An arginine, with two glutamates nearby, marks the binding site on this helical CsbD-like domain-containing protein from Alphaproteobacteria. Beside that charged cluster lies a largely nonpolar patch of valine, tryptophan and phenylalanine. The binder is a 125-residue nanobody, and both chains are numbered sequentially, without an antibody scheme. All structures are computed, and each outcome reflects how a structure prediction model scores the interface rather than any measurement.

Target sequence: MNALDDLKADLVKLRGEAEVQVHLATMEAKQEWGNIEAKWNRFVAEAGLHKSGEEIGTALQNLGNELRDAYRRLKKAL

Starting nanobody: QVQLVESGGGVVQTGDSLMLSCTVSGHTFILLDMGWFRQTPRKQREFVAAINSAGSLTIYGNSVKGRFTVSRDNAKNMVYLRMNSLKPEDTAVYFCAVITGGLRKATDEKYVGYWGQGTQVTVSS

Modelled complex:
Amino acid sequence: MNALDDLKADLVKLRGEAEVQVHLATMEAKQEWGNIEAKWNRFVAEAGLHKSGEEIGTALQNLGNELRDAYRRLKKAL
Amino acid sequence: QVQLVESGGGVVQTGDSLMLSCTVSGHTFILLDMGWFRQTPRKQREFVAAINSAGSLTIYGNSVKGRFTVSRDNAKNMVYLRMNSLKPEDTAVYFCAVITGGLRKATDEKYVGYWGQGTQVTVSS
């Protein structure tokens, strides 16, 4: 419940920040962005299957953690 | 699973402003990139505007750039389109849309995952 809401807010913030930087960046950064966005799309789809009020499953938490790390790494490299 | 309902359309005069709203169902709204398209009876559906999930990046169709502003309120599950300096050419059915390929793909209809029913905007000369 609170864990998924917190994860959604964190990821939206990190993605939004990285997206602005990538918008201004080179083609190489935009290709890496595409790779990360495939994971994002999977996260959005899996989150959509999650029922309100249920605790977050390990798989969705792990996918969220992978995305968090990916956005942070990309932002640092830009 | 995601439903979109547009509102705020109507008949206005050339030069007027109008704000459209889109209510989006579900707890995943804050994750969604959102867009607006418009359709006239005799033309292909036209991209109007898009906004990323955070609201940190927006893009606009050339015909509306400088006149229209897209925004969102993630606490209310709402997307807005403020339309200023309206022209007869802006007369259309306006659709709220969920974009699934990111803002880079927002102008391409095949990356729309969900459409609203549309709201009519008519601009009189």

In the starting complex, the binder's CDR1 lies against target Lys8, Trp40, Phe43, Val44 and Ala47, and its Asp33 forms a salt bridge with target Arg15. CDR2 follows the target helix from Val12 to His23, while CDR3 makes only glancing contact. Edits always refer to the binder. Each design is built from and compared with the template, the best design so far.

## Design 1: aliphatic exchanges

Leu31→Ile/Ala54→Ile/Ser56→Ala/Leu57→Ile ranks far worse than the starting template. The model cannot place it with confidence, so only the old contacts are informative. Binder Leu31 rests on target Lys8, Trp40, Phe43 and Val44, and Ala54 on target Val12. Isoleucine branches close to the backbone and may fit these sites poorly, although no edit is tested alone.

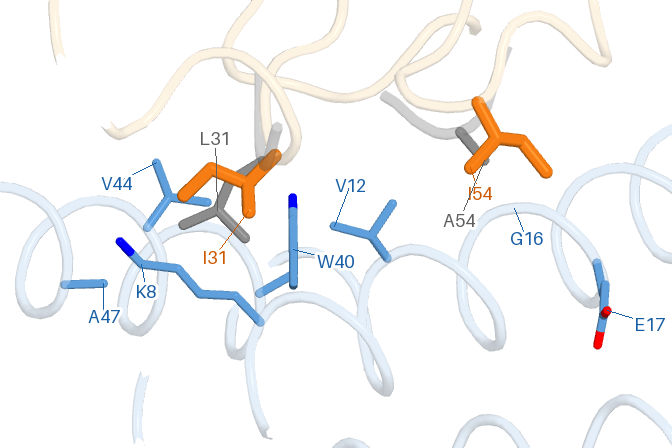
Leu31→Ile and Ala54→Ile near target Lys8, Val12 and Trp40, with old side chains gray, new ones orange and target residues blue. The close-ups each come from a single predicted structure, whose polar contacts are dashed; the text follows the consensus of the predictions, so the two can differ.

## Design 2: charges in CDR1 and CDR2

Leu31→Asp/Ser56→Arg/Gly102→Leu/Leu103→Gln is far inferior by the score, and its position on the target is uncertain. Aspartate would bring a carboxylate into the nonpolar patch that Leu31 covers, a plausible penalty. Arginine also replaces a small serine that hydrogen-bonds to the backbone of target Gly16.

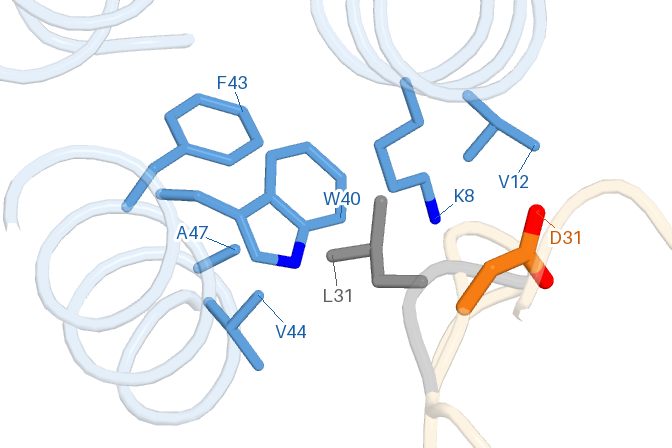
Leu31→Asp, overlaid on the template's pose, beside target Trp40, Phe43 and Val44.

## Design 3: edits across three loops

The combination Leu32→Val/Ser56→Lys/Thr100→Ser/Leu103→His ranks far worse. No reliable complex emerges. Of the four original residues, only Ser56 makes a substantial contact, and a long lysine may be unable to reproduce its close approach to target Gly16.

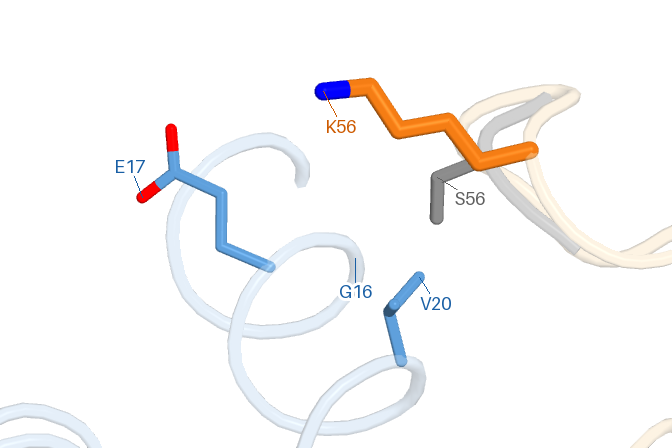
Ser56→Lys beside target Gly16, Glu17 and Val20.

## Design 4: two tyrosines

With Leu31→Tyr/Leu57→Tyr, the nanobody is far inferior by the score. Its placement is again unresolved. Leu31 is surrounded by four target residues and may leave little room for a phenol ring, whereas Leu57 lies against target Glu19 and His23. This pair alone cannot separate the two effects.

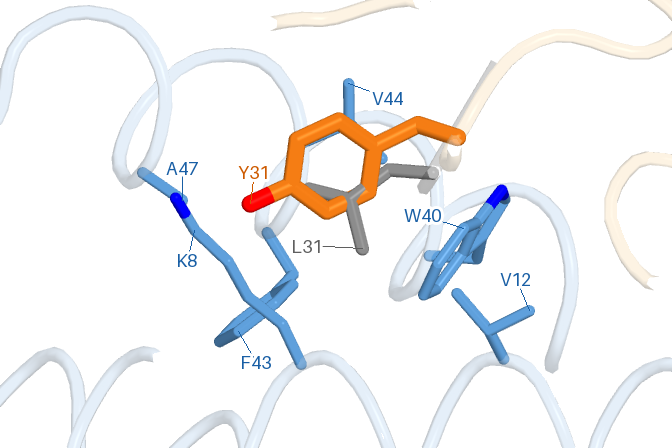
Leu31→Tyr among target Lys8, Trp40, Phe43 and Val44.

## Design 5: polar positions in CDR2

Asn52→Arg/Ser53→Asn/Leu57→Met/Arg104→Leu ranks far worse and yields no dependable pose. In the template, Asn52 hydrogen-bonds to target Glu19 and Ser53 to target Arg15. An arginine at 52 could complement the glutamate, but its length and the nearby positive charge of Arg15 may work against it.

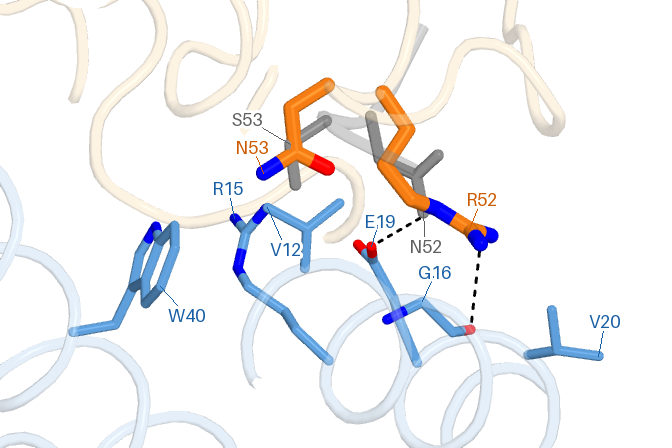
Asn52→Arg and Ser53→Asn near target Arg15 and Glu19.

## Design 6: relocating a carboxylate

By the score, Asp33→Ser/Ser53→Asp/Leu57→Val/Thr100→Ala is far inferior. The edits remove the salt bridge partner of target Arg15 and place an aspartate at another position facing it. The model finds no convincing arrangement, which suggests that the geometry of this pairing matters as well as its charge.

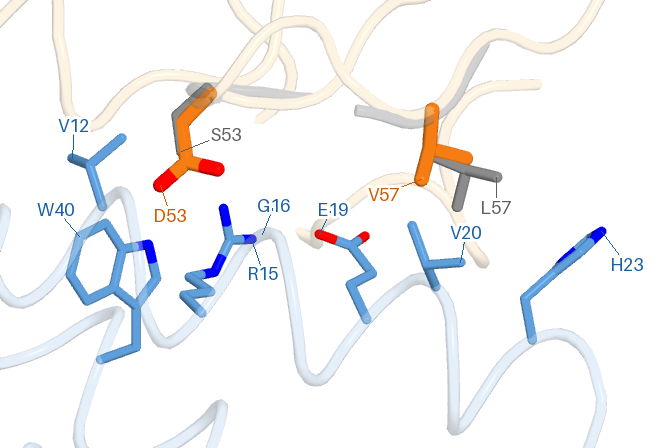
Ser53→Asp and Leu57→Val, overlaid on the template's pose, near target Arg15, Glu19 and His23.

## Design 7: larger side chains

Ser53→Leu/Ser56→His/Leu57→His/Gly102→Ser also ranks far worse, leaving the starting design as the template. Leucine cannot make the hydrogen bond from Ser53 to target Arg15, and histidine adds bulk opposite target Gly16. Without a trustworthy pose, both explanations remain conjecture.

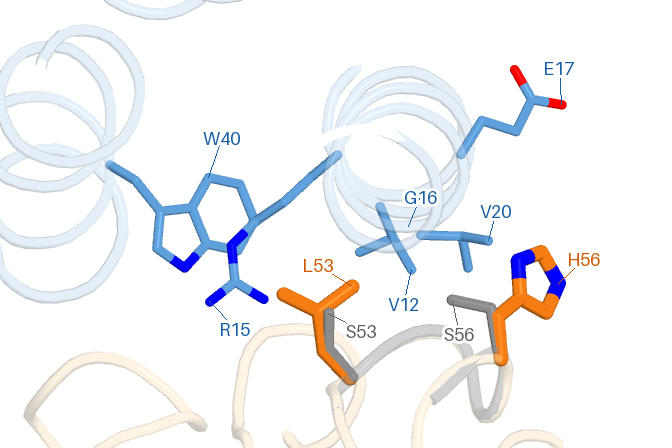
Ser53→Leu and Ser56→His, overlaid on the template's pose, near target Arg15 and Gly16.

## Design 8: basic residues in CDR3

Arg104→Leu/Lys110→Ser is far superior by the score and becomes the template. Arg104 only grazes target Trp33 and Gly34, whereas leucine packs against target His23, Lys30 and Trp33. Two rings and a lysine's hydrocarbon stem are natural partners for a nonpolar side chain. The binder's backbone also gains hydrogen bonds, from Thr100 to target Asn41 and from Gly102 to target Glu37, although His27 loses one to target Lys8.

Position 110 has no lasting target contact before or after, so Leu104 is the likelier cause. Its presence in design 5 shows that it cannot offset every accompanying change.

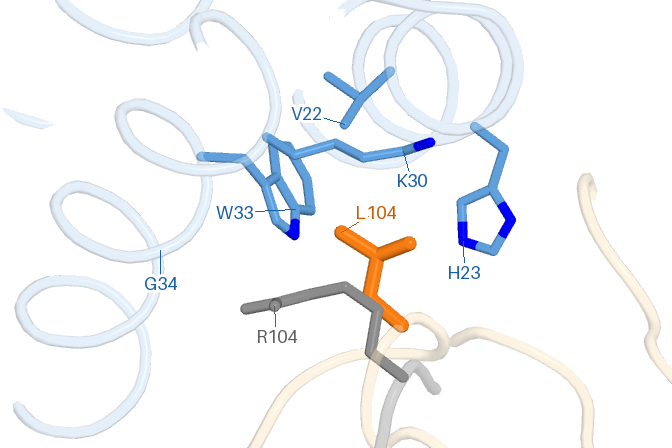
Arg104→Leu beside target His23, Lys30 and Trp33.

## Design 9: tyrosine and proline

Leu57→Tyr/Gly101→Pro ranks better, and both edits are carried forward. Tyrosine gives up leucine's packing on target Glu19 but keeps that on His23, a reasonable partner for an aromatic ring. Proline merely brushes target Asn41. Binder His27 regains its bond to target Lys8 while the two new CDR3 backbone bonds disappear, so the contacts do not clearly explain the gain. That Tyr57 is accepted here points to Tyr31 as the likelier problem in design 4.

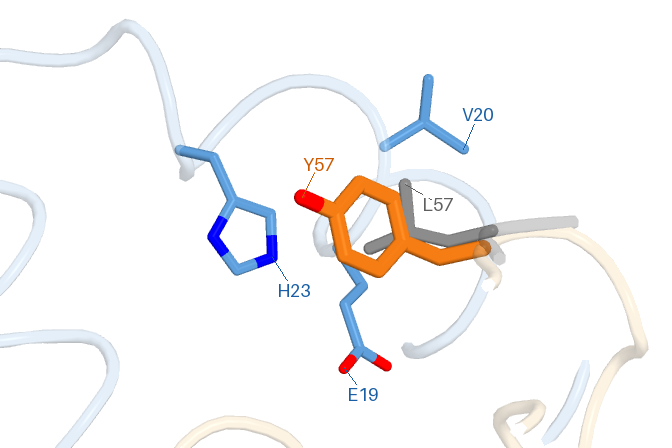
Leu57→Tyr beside target Glu19, Val20 and His23.

## Design 10: an amide at position 56

Met34→Leu/Ser56→Asn/Pro101→Gly/Gly113→Ser is superior by the score and takes over as the template. Asparagine preserves serine's packing and backbone hydrogen bond at target Gly16. Neighbouring Tyr57 now also packs on target Val20 and hydrogen-bonds to His23, exploiting both the nonpolar and polar character of tyrosine. Position 101 returns to glycine, and positions 34 and 113 make no persistent target contact. Better seating of CDR2 may explain the result, but no single edit can be credited.

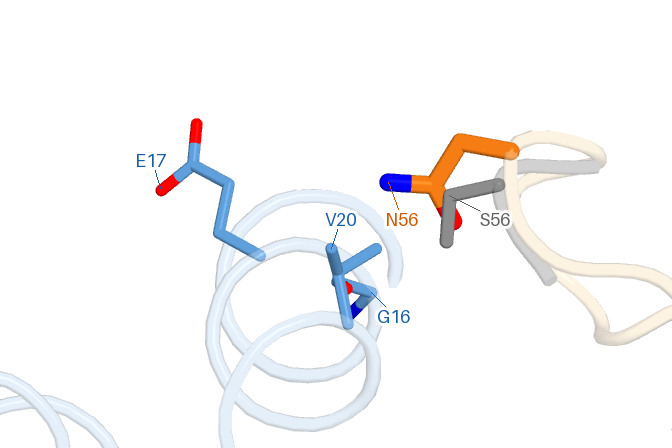
Ser56→Asn beside target Gly16, Glu17 and Val20.

## Design 11: both ends of the interface

His27→Met/Tyr57→Asp/Gly101→Ala/Leu104→Phe ranks far worse. Methionine loses the hydrogen bonds of His27 to target Lys8 and to the backbone of Ala47 and His50. Nearby, binder Ile30 leaves target Lys8 and Leu31 leaves target Phe43. Asp57 still bonds to target His23 but brings its negative charge close to Glu19. Phe104 extends its packing to target Val22 and Lys30, apparently too little to compensate.

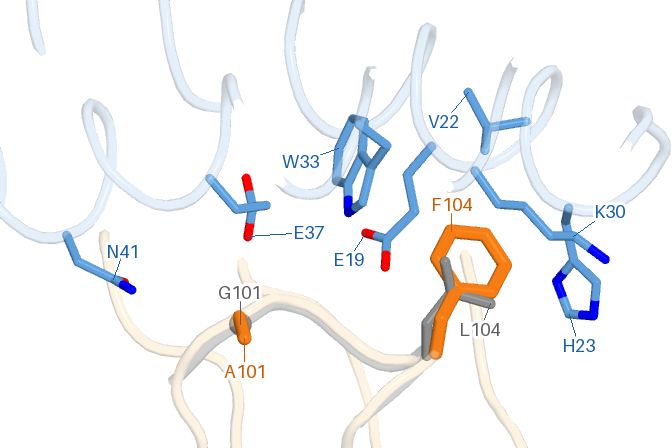
Leu104→Phe and Gly101→Ala near target His23, Trp33, Glu37 and Asn41.

## Design 12: nonpolar substitutions

The set Ile30→Val/Leu32→Phe/Ala54→Val/Gly101→Val is far inferior by the score. Phe32 gains packing on target Val44, but the shorter Val30 loses its hold on target Lys8. Val54, though larger than alanine, only skims target Val12, and Val101 adds no firm contact. This surface seems to depend on fit more than on added hydrophobicity.

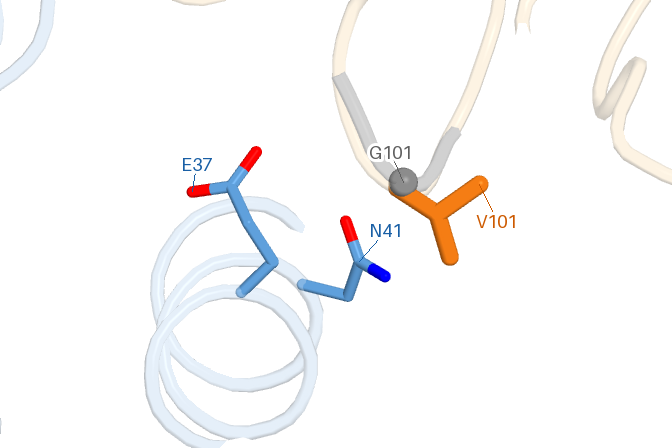
Gly101→Val near target Glu37 and Asn41.

## Design 13: rings and glutamines

For Ile30→Phe/Leu31→Gln/Asn56→Gln/Gly101→His, the ranking is far worse, and the model settles on no clear pose. Glutamine puts a polar amide where Leu31 meets target Trp40, Phe43 and Val44. At position 56, its extra methylene may overshoot the backbone of target Gly16. Phe30 and His101 add bulk that could also contribute.

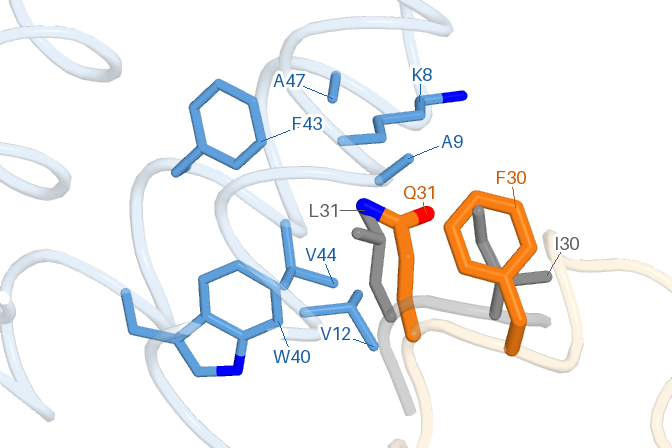
Leu31→Gln and Ile30→Phe near target Lys8, Trp40, Phe43 and Val44.

## Design 14: tryptophan at position 27

His27→Trp/Gly101→Val ranks worse than the template. Tryptophan retains the packing on target Gly48 but none of the hydrogen bonds to Lys8, Ala47 and His50. Val101, like glycine, stays at the fringe of the interface. As in design 11, the loss of histidine's polar contacts is a likely cause, though an effect of valine on the loop cannot be excluded.

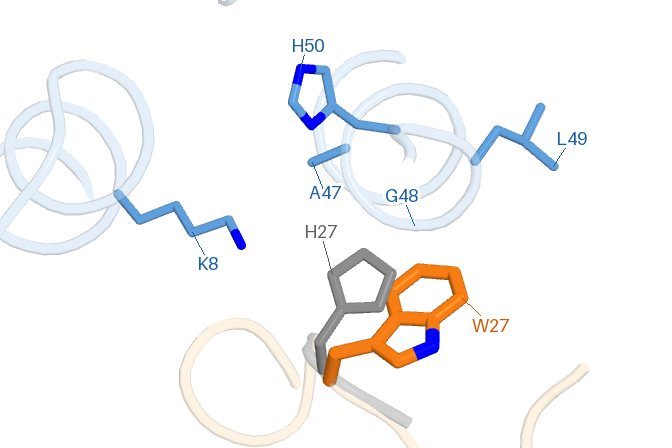
His27→Trp near target Lys8, Ala47, Gly48 and His50.

## Design 15: Asp33 and CDR3

Asp33→Leu/Thr100→Asn/Gly102→Pro/Leu104→Phe proves far inferior by the score, with no credible placement. Leucine would relieve the repulsion between Asp33 and target Glu19 and Glu37, but it forfeits the salt bridge to Arg15. In this template, the backbone of Gly102 hydrogen-bonds to target Glu37, and proline lacks the amide hydrogen needed to do so.

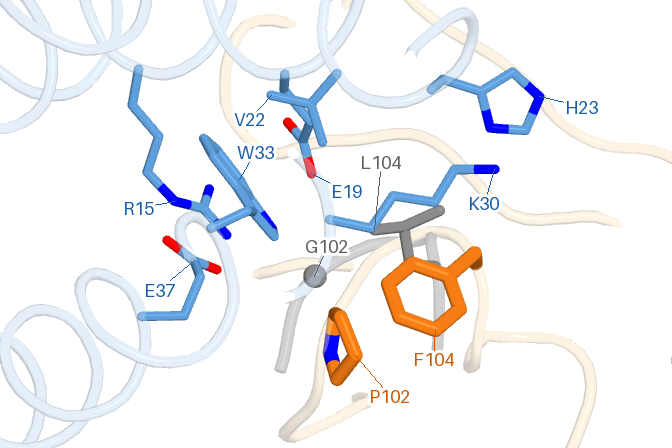
Leu104→Phe and Gly102→Pro near target His23, Trp33 and Glu37.

## Design 16: two small residues

Ser53→Asp/Gly102→Tyr ranks far worse, and its binding mode is undetermined. Ser53 lies against target Val12 while bonding to Arg15. Aspartate might suit the arginine, but it would crowd the valine and add negative charge near binder Asp33. Tyrosine could also obstruct the backbone's close approach to target Glu37.

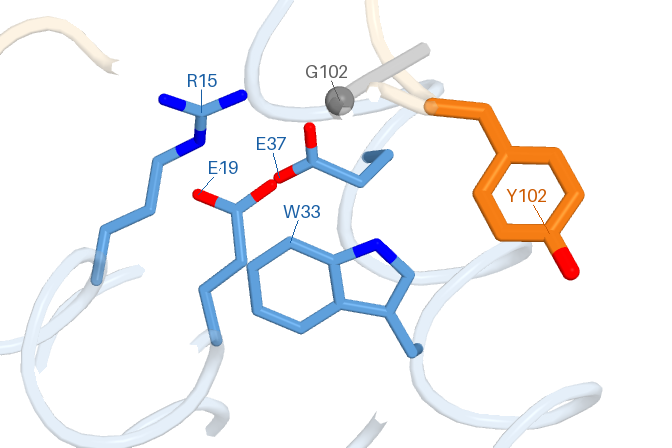
Gly102→Tyr, overlaid on the template's pose, near target Arg15, Trp33 and Glu37.

## Design 17: smaller side chains

Ile30→Ser/Asn56→Thr/Tyr57→Leu/Leu104→Ser is far inferior by the score. Ser30 loses the packing on target Lys8, and Ser104 that on target His23 and Trp33. Thr56 keeps the hydrogen bond to target Gly16 but no longer packs there. Leu57 returns to target Glu19 and His23, without tyrosine's hydrogen bond or its contact with Val20. The interface thins in all three loops, which probably accounts for the decline.

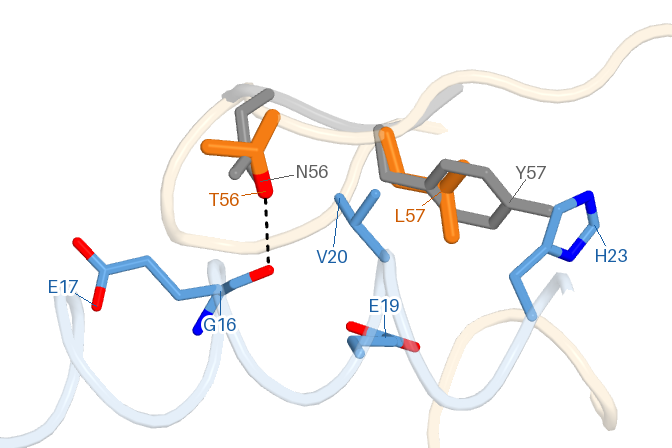
Tyr57→Leu and Asn56→Thr near target Gly16, Glu19, Val20 and His23.

## What the predictions favor

Design 10 is the best overall. It ranks far better than the start, has a confidently predicted interface, and carries Met34→Leu/Ser56→Asn/Leu57→Tyr/Arg104→Leu/Lys110→Ser/Gly113→Ser.

Final nanobody: QVQLVESGGGVVQTGDSLMLSCTVSGHTFILLDLGWFRQTPRKQREFVAAINSAGNYTIYGNSVKGRFTVSRDNAKNMVYLRMNSLKPEDTAVYFCAVITGGLLKATDESYVSYWGQGTQVTVSS

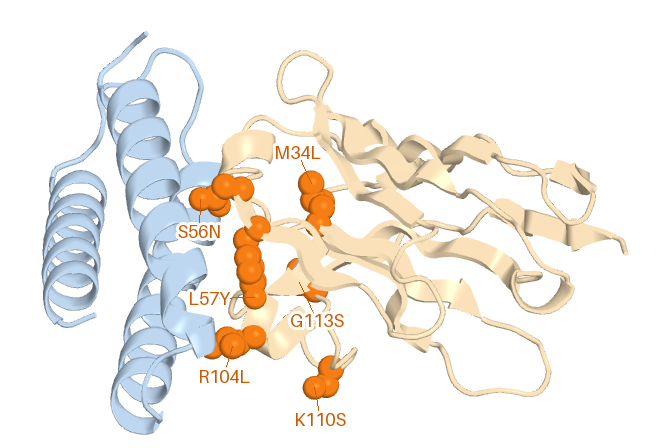
The final complex, with the target pale blue, the binder pale orange and side chains that differ from the start as orange spheres.

Because the edits come in groups, each preference is an inference. In CDR1, the predictions favor histidine at 27 for hydrogen bonds at the helix end, isoleucine at 30 against target Lys8, leucine at 31 on the patch around target Trp40, and aspartate at 33 opposite target Arg15. In CDR2, they favor Asn52 and Ser53 as partners for target Glu19 and Arg15, a small Ala54 against Val12, a short polar residue at 56 against Gly16, and tyrosine at 57 against Val20 and His23. In CDR3, they favor glycine at 102, whose backbone reaches target Glu37, and leucine at 104 against target His23 and Trp33.

They disfavor polar or reshaped side chains at 31, loss of the salt bridge at 33, extra acidic residues near target Glu19, and bulk at 53, 56 or 102, where the binder lies close to the target's helices.